Side-chain changes in a nanobody against a DUF2175 domain-containing protein

Target, the DUF2175 domain-containing protein: MAQFKCYECSRDVNTGQKFTFTKKGSVHYDCFVSSKRKTIDPEKAEMLRTLSLILDSELTHLLNLLRISPEDEASKEIEKSKYKEIEKAAGETTRRIDEL

Starting nanobody: QVQLVESGGALVQPGGSLRLSCAASGFTFILASVRWYRQAPGKEREWVAAILGGGSYTTYEDSVKGRFTISRDDARNTVYLQMNSLKPEDTAVYYCAAPHNDFDKEEGEVKGYEHWGQGTQVTVSS

Folding the sequences together gives this model.
């Protein structure tokens, strides 16, 4: 098993860091947004800012869900269900940023 | 323990079809961002297709667009790669890769891993 490696900075995604996935692989949240900001058309900058803040919130939520670390099966199922919902939202937000 | 197992590789004639499976074992494992790669003899491993965003979108390498379809079955914790109109250049060992995130009690924080399967051989030959 290998740690995730960010395709922008070539460093590992360390414990507790926000990250997402594109077809290029795993990428730190900050690296993903910074890379996009460098090439964005100025008239799309507000949309990038908005989507980036939404993604930040979604990725933070995912980390917090995992930190619950429930011990009984019923609680684990609740966490898995919610994680899947938020992960889907974060994936959609990632796609929208990537397409800008 | 989390394991990824590819299956479905076979010998098939040009124009034929195969369905590959990438199955995860482990109750806490979620196939959120599964990627398929392939490695032909003497070549570097190359990306083929991905299902991302918890299943919300799929993307494909140009040479397989329209022929390959990736899908996800949450109930079976499995991702599929449907390969149609197969060509000799599709001959390769196919691998799936997927993330695993879990809370590390010793560090008191979330830690992520990239898992790879051992591969399944696809051979397209007459």
């Amino acid at each position: 098993m290998a740690q995730f490696k960010c395709y922008e900075c070539s460093r590992d995604v360390n414990t507790g860091q926000k990250f997402t996935f594109t077809k290029k692989g795993s990428v730190h949240y900050d690296c993903f947004v910074s890379s996009k900001r460098k090439t964005i058309d100025p008239e799309k900058a507000e949309m990038l800012r908005t989507l980036s803040l939404i993604l930040d919130s979604e990725l933070t939520h995912l980390l917090n869900l995992l930190r619950i670390s429930p011990e009984d099966e019923a609680s684990k199922e609740i966490e898995k269900s919610k994680y899947k919902e938020i992960e889907k939202a974060a994936g959609e937000t990632t796609r929208r940023i990537d397409e800008l | 323990q989390v394991q990824l197992v590819e299956s479905g590789g076979a010998l098939v004639q040009p124009g034929g079809s195969l369905r590959l499976s990438c199955a995860a074992s482990g109750f806490t494992f979620i196939l959120a961002s599964v990627r398929w790669y392939r490695q032909a003899p003497g070549k570097e491993r190359e990306w083929v297709a991905a299902i991302l965003g918890g299943g919300s979108y799929t993307t494909y390498e140009d040479s397989v667009k329209g022929r390959f379809t990736i899908s996800r079955d949450d109930a079976r914790n499995t991702v599929y790669l449907q390969m149609n109109s197969l060509k000799p250049e599709d001959t390769a060992v196919y691998y799936c890769a997927a993330p695993h995130n879990d809370f590390d009690k010793e560090e008191g924080e979330v830690k992520g891993y990239e898992h790879w399967g051992q591969g399944t051989q696809v051979t397209v030959s007459s």

The site on the target combines a strand surface bearing F19 and F21, loop residues such as F4, T15 and G16, and helices that present L63, L66 and Y83 along with the charged R67, E87 and R95. Numbering runs sequentially along each chain, without an antibody scheme. All structures and binding effects here come from computation, not experiment. Each variant is compared with the parent sequence, meaning the best design up to that point.

What does G54→L/P99→E do to the starting nanobody? The predicted effect is negative. In the parent sequence, G54 in CDR2 grazes target E87 and K88, while P99 in CDR3 rests against target F4 and F21. The variant adds bulk at one spot and charge at the other, but it cannot be placed reliably, and neither change can be singled out.

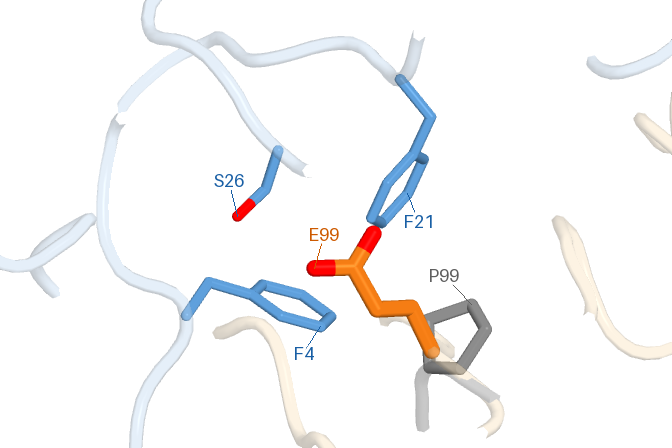
P99→E, overlaid on the earlier pose, with the old side chain gray, the new one orange and target F4, F21 and S26 blue. Each close-up shows one of several predicted models, with close polar atoms joined by dashes; the discussion ignores those that don't recur across predictions.

How does the conservative CDR3 pair F103→Y/E114→D fare? It is predicted to bind worse. Binder F103 lies against target R67 and S69, and binder E114 touches target F4 while sharing a backbone hydrogen bond with A2. The added hydroxyl or the shorter acid may fit poorly, though no dependable structure shows which.

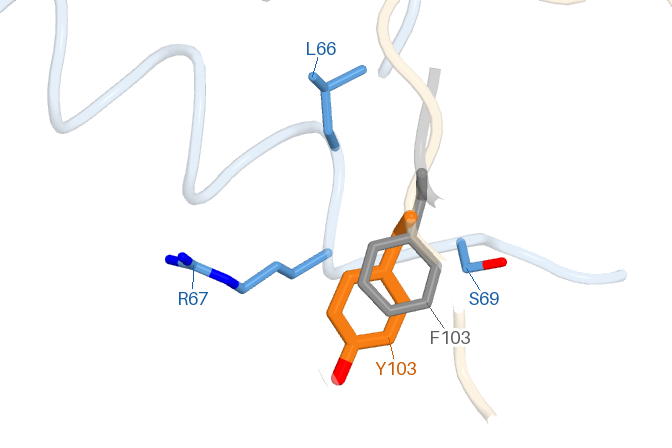
F103→Y beside target L66, R67 and S69.

What about P99→E alone? It is predicted to be damaging. Proline offers target F4 and F21 a compact, nonpolar ring and restrains the CDR3 backbone. The glutamate's position is unresolved, but in this parent sequence its charge or flexibility may go uncompensated.

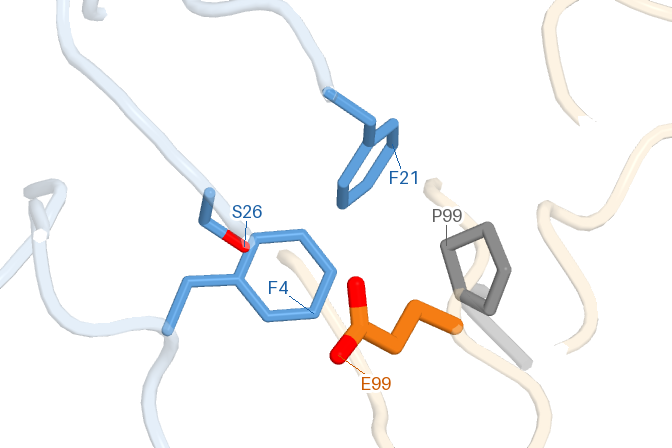
P99→E with target F4, F21 and S26.

Does L52→Q in CDR2 help or hurt? The prediction is that it hurts. Binder L52 leans on target T22, and a polar amide may be a poor substitute for that hydrophobic contact. Where the glutamine would sit is uncertain.

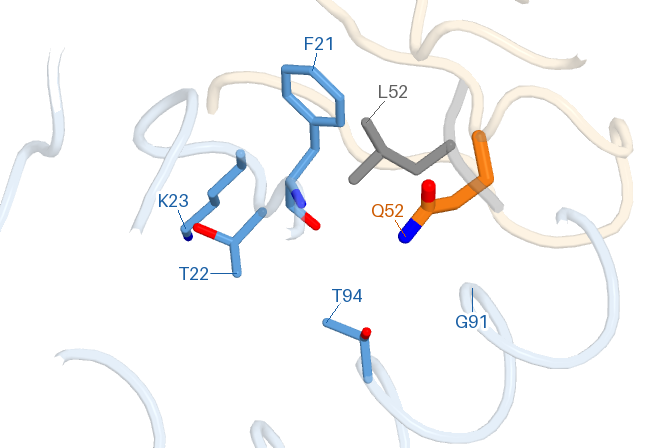
L52→Q, overlaid on the earlier pose, near target F21, T22 and K23.

What follows from S33→N/K111→N? Worse binding is predicted. S33 in CDR1 sits against target F21, where a larger polar group could be awkward, while K111 in CDR3 only brushes target Q3 and T15. No trustworthy complex emerges, and either change could be responsible.

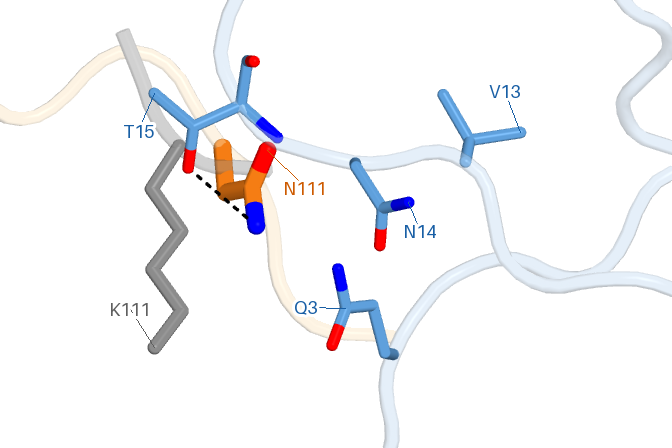
K111→N near target Q3, V13, N14 and T15.

How does the nanobody respond to K105→S in CDR3? The predicted effect is negative, and the binding mode becomes uncertain. Binder K105 makes only marginal contact with target S69 and E71, so direct contacts explain little. A longer-range attraction to the acidic E71 may be lost.

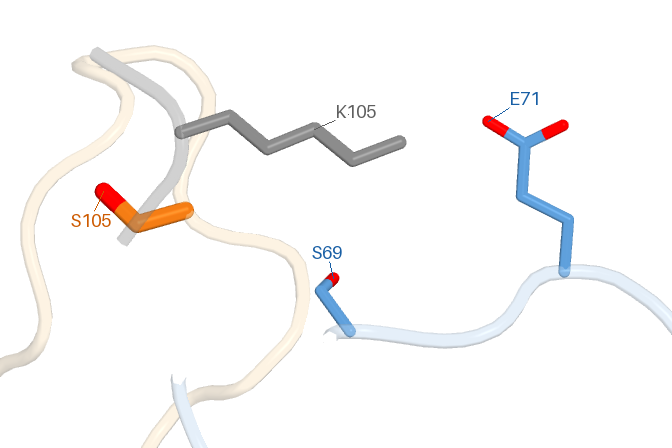
K105→S, overlaid on the earlier pose, with target S69 and E71.

What happens with E109→Q? This variant is predicted to bind worse. E109 in CDR3 lies along target T15 and G16 and forms a salt bridge with R67. Glutamine keeps the shape but drops the charge, which suggests that the ion pair matters, although the variant has no reliable model.

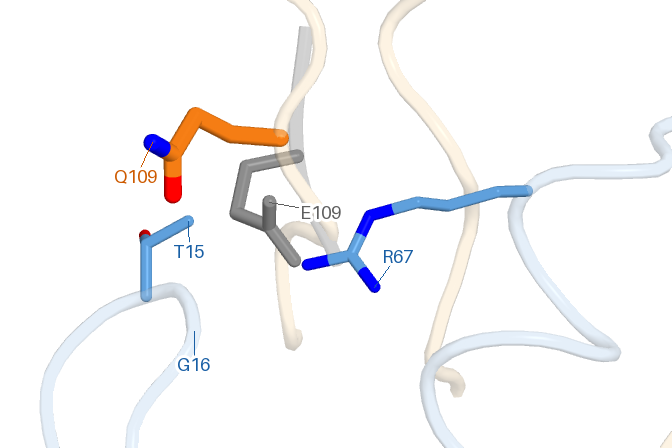
E109→Q beside target T15, G16 and R67.

Where does V110→I/Y113→L rank? It falls below the parent sequence in predicted binding. Binder V110 pairs its backbone with target G16 and nestles against L63 and L66, while binder Y113 touches target M1. An extra methyl could crowd the first spot, or the aromatic ring could be missed at the second; the new contacts are unknown.

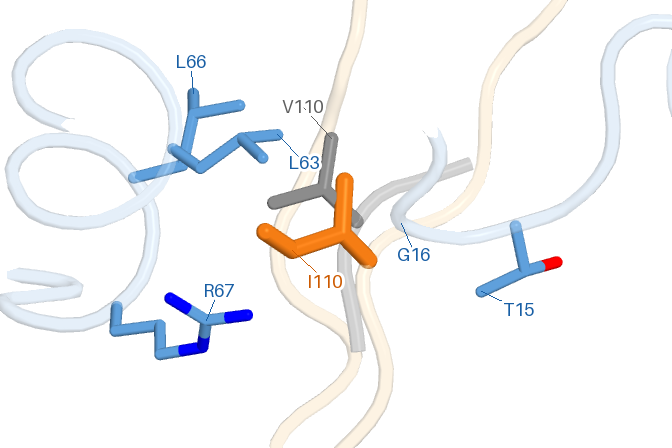
V110→I among target G16, L63, L66 and R67.

What is the effect of F27→W/T59→D? The pair is predicted to be damaging, with no convincing placement on the target. F27 in CDR1 scarcely reaches target K80, and T59 in CDR2 scarcely reaches target K23. Such faint contacts do not account for the result.

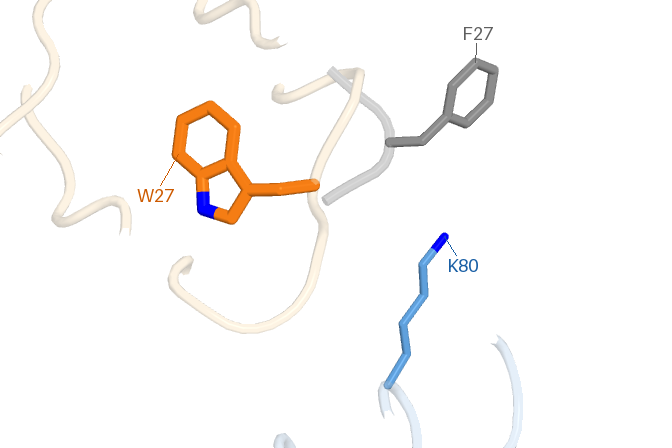
F27→W next to target K80.

How does H115→Y in CDR3 compare? Its predicted effect is negative. Binder H115 rests on M1 at the very start of the target chain. The larger tyrosine ring may not suit that spot, but the modelled complex is too uncertain to say.

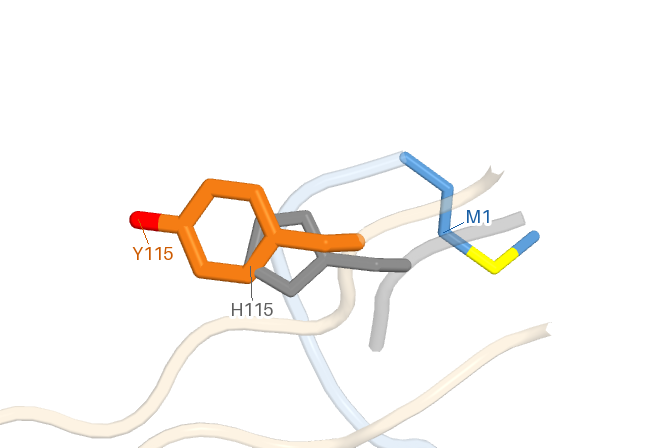
H115→Y next to target M1.

What does Y57→S do in CDR2? The nanobody is predicted to bind worse. Binder Y57 lies against target R95, and aromatic rings offer arginine a broad surface. Serine is probably too short to replace it, though its position cannot be established.

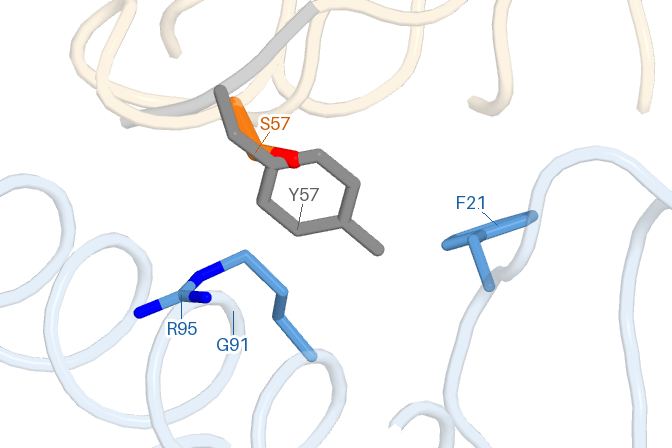
Y57→S, overlaid on the earlier pose, with target F21, G91 and R95.

What comes of N101→P/E107→L in CDR3? The pair is predicted to be advantageous and becomes the parent sequence. Binder position 101 trades a hydrogen bond to target Y83 for packing against F4 and F19. Binder position 107 loses its hydrogen bond to target T15 and now only skims it. Elsewhere, binder Y113 gains contact with target A2 and Q3, and binder E114 leaves target F4. Covering the aromatic patch is a plausible benefit, but the two changes are not tested separately.

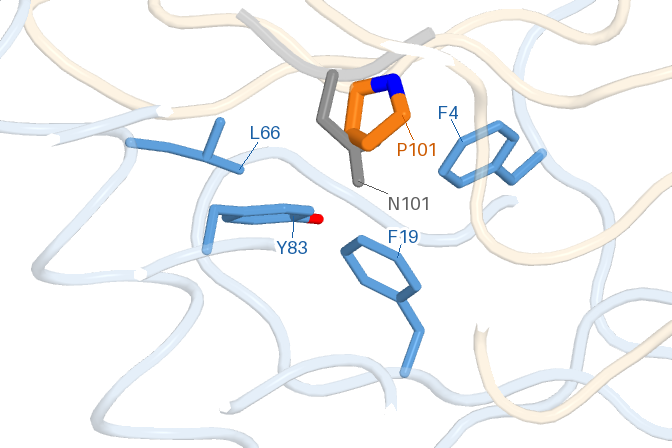
N101→P among target F4, F19, L66 and Y83.

From this parent sequence, what does P101→G do? It is predicted to bind far worse and has no dependable bound structure. Glycine removes the ring that meets target F4 and F19, so position 101 appears to need a side chain that reaches this surface. A looser loop may add to the cost.

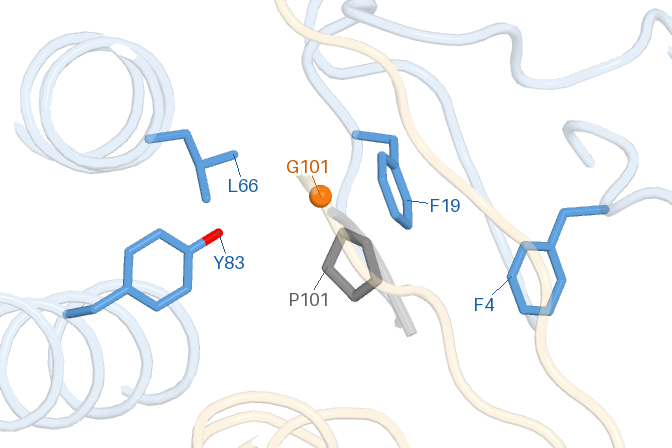
P101→G with target F4, F19, L66 and Y83.

How does P99→E/G112→I turn out? The predicted effect is strongly negative. Binder P99 contacts target F4 and F21, and binder G112 shares a backbone hydrogen bond with target F4. A branched side chain could obstruct so close an approach, but with two changes and no credible placement, the cause remains open.

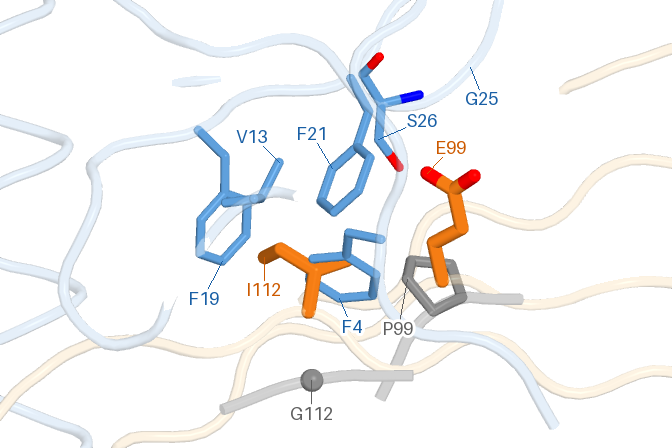
P99→E/G112→I, overlaid on the earlier pose, near target F4, V13, F19 and F21.

And P101→R? It is predicted to bind better and is carried forward. Where proline meets target F4 and F19, arginine stretches across F19, F21 and L66, hydrogen bonds to Y83 and the F19 backbone, and forms a salt bridge with E87. Its long stem and charged tip seem to suit a nonpolar surface with an acid at its edge. That apparently outweighs the contacts lost by binder F29, P99 and Y113 with target K80, F4 and A2, respectively.

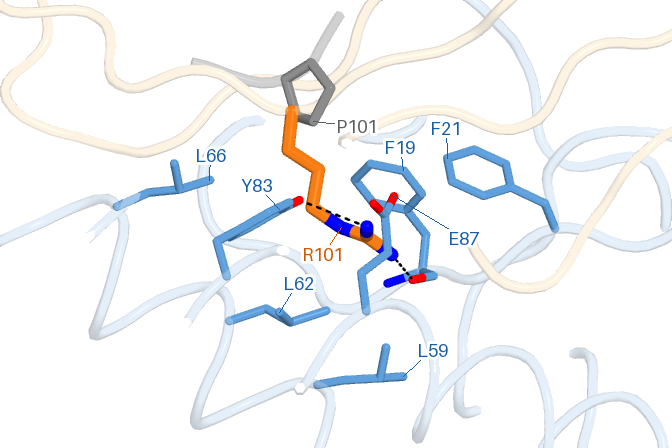
P101→R among target F19, F21, L66, Y83 and E87.

With binder R101 and L107 in place, what does P99→E do? The predicted effect is positive, and this variant becomes the parent sequence. Proline here touches only target F21, whereas glutamate reaches both F4 and F21. Binder F29 gains target L66, E79 and K80, although binder R101 gives up target F21 and its hydrogen bond to Y83. The same change is predicted to be damaging in the starting nanobody, so context matters; perhaps the arginine now balances the acid's charge.

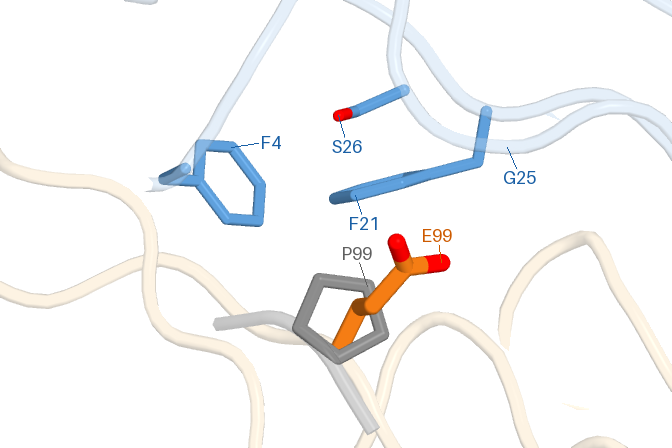
P99→E with target F4, F21, G25 and S26.

What does G112→L bring? It is predicted to be severely damaging, so glycine stays. Binder G112 makes only glancing contact with target F4 and F19, while leucine presses against F4, V13, F19 and F21. The added contacts do not explain the loss; the loop may need glycine's small size or backbone freedom.

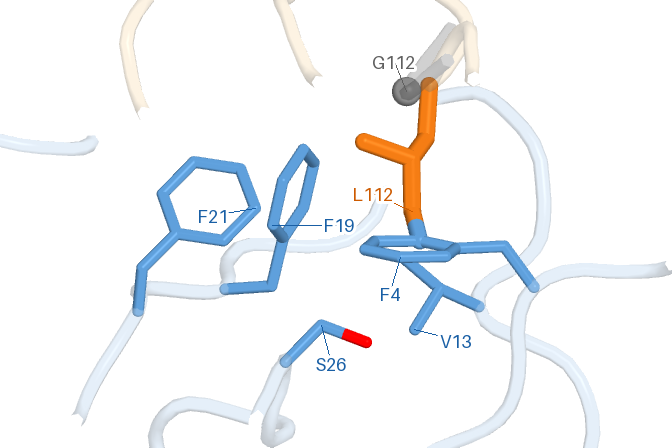
G112→L among target F4, V13, F19 and F21.

The best design overall carries P99→E/N101→R/E107→L, has a confidently modelled interface, and is predicted to bind far better than the start.

Its sequence: QVQLVESGGALVQPGGSLRLSCAASGFTFILASVRWYRQAPGKEREWVAAILGGGSYTTYEDSVKGRFTISRDDARNTVYLQMNSLKPEDTAVYYCAAEHRDFDKELGEVKGYEHWGQGTQVTVSS

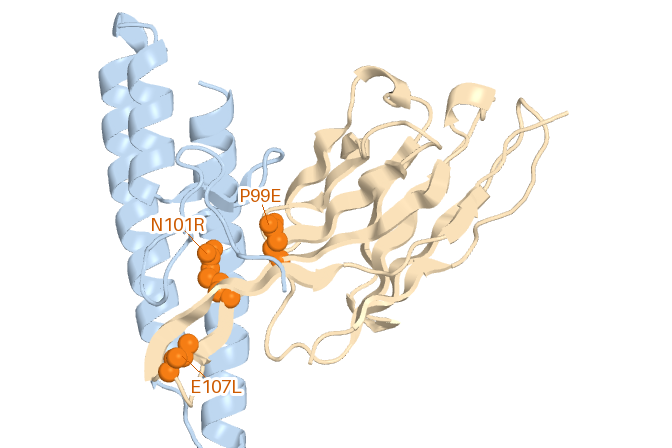
The final complex, with the target pale blue, the nanobody pale orange and side chains that differ from the start as orange spheres.

The predictions favor a binder whose CDR3 covers the target's F4, F19 and F21 while meeting the charges around them. At binder position 101 they prefer arginine, which spans target F19 and L66 and pairs with E87. Glutamate at 99 is favored only in the sequence that carries R101 and L107, and the separate value of L107 is unknown. They also favor keeping an acid at 109 for target R67, valine at 110 against target L63 and L66, phenylalanine at 103, leucine at 52 and tyrosine at 57, though the evidence for 103 and 110 comes from paired changes. Binder F29 and I30 add hydrophobic cover around target Y83.

The predictions weigh most heavily against removing the side chain at binder position 101 or adding bulk at 112, where glycine is preferred even though leucine touches more of the target.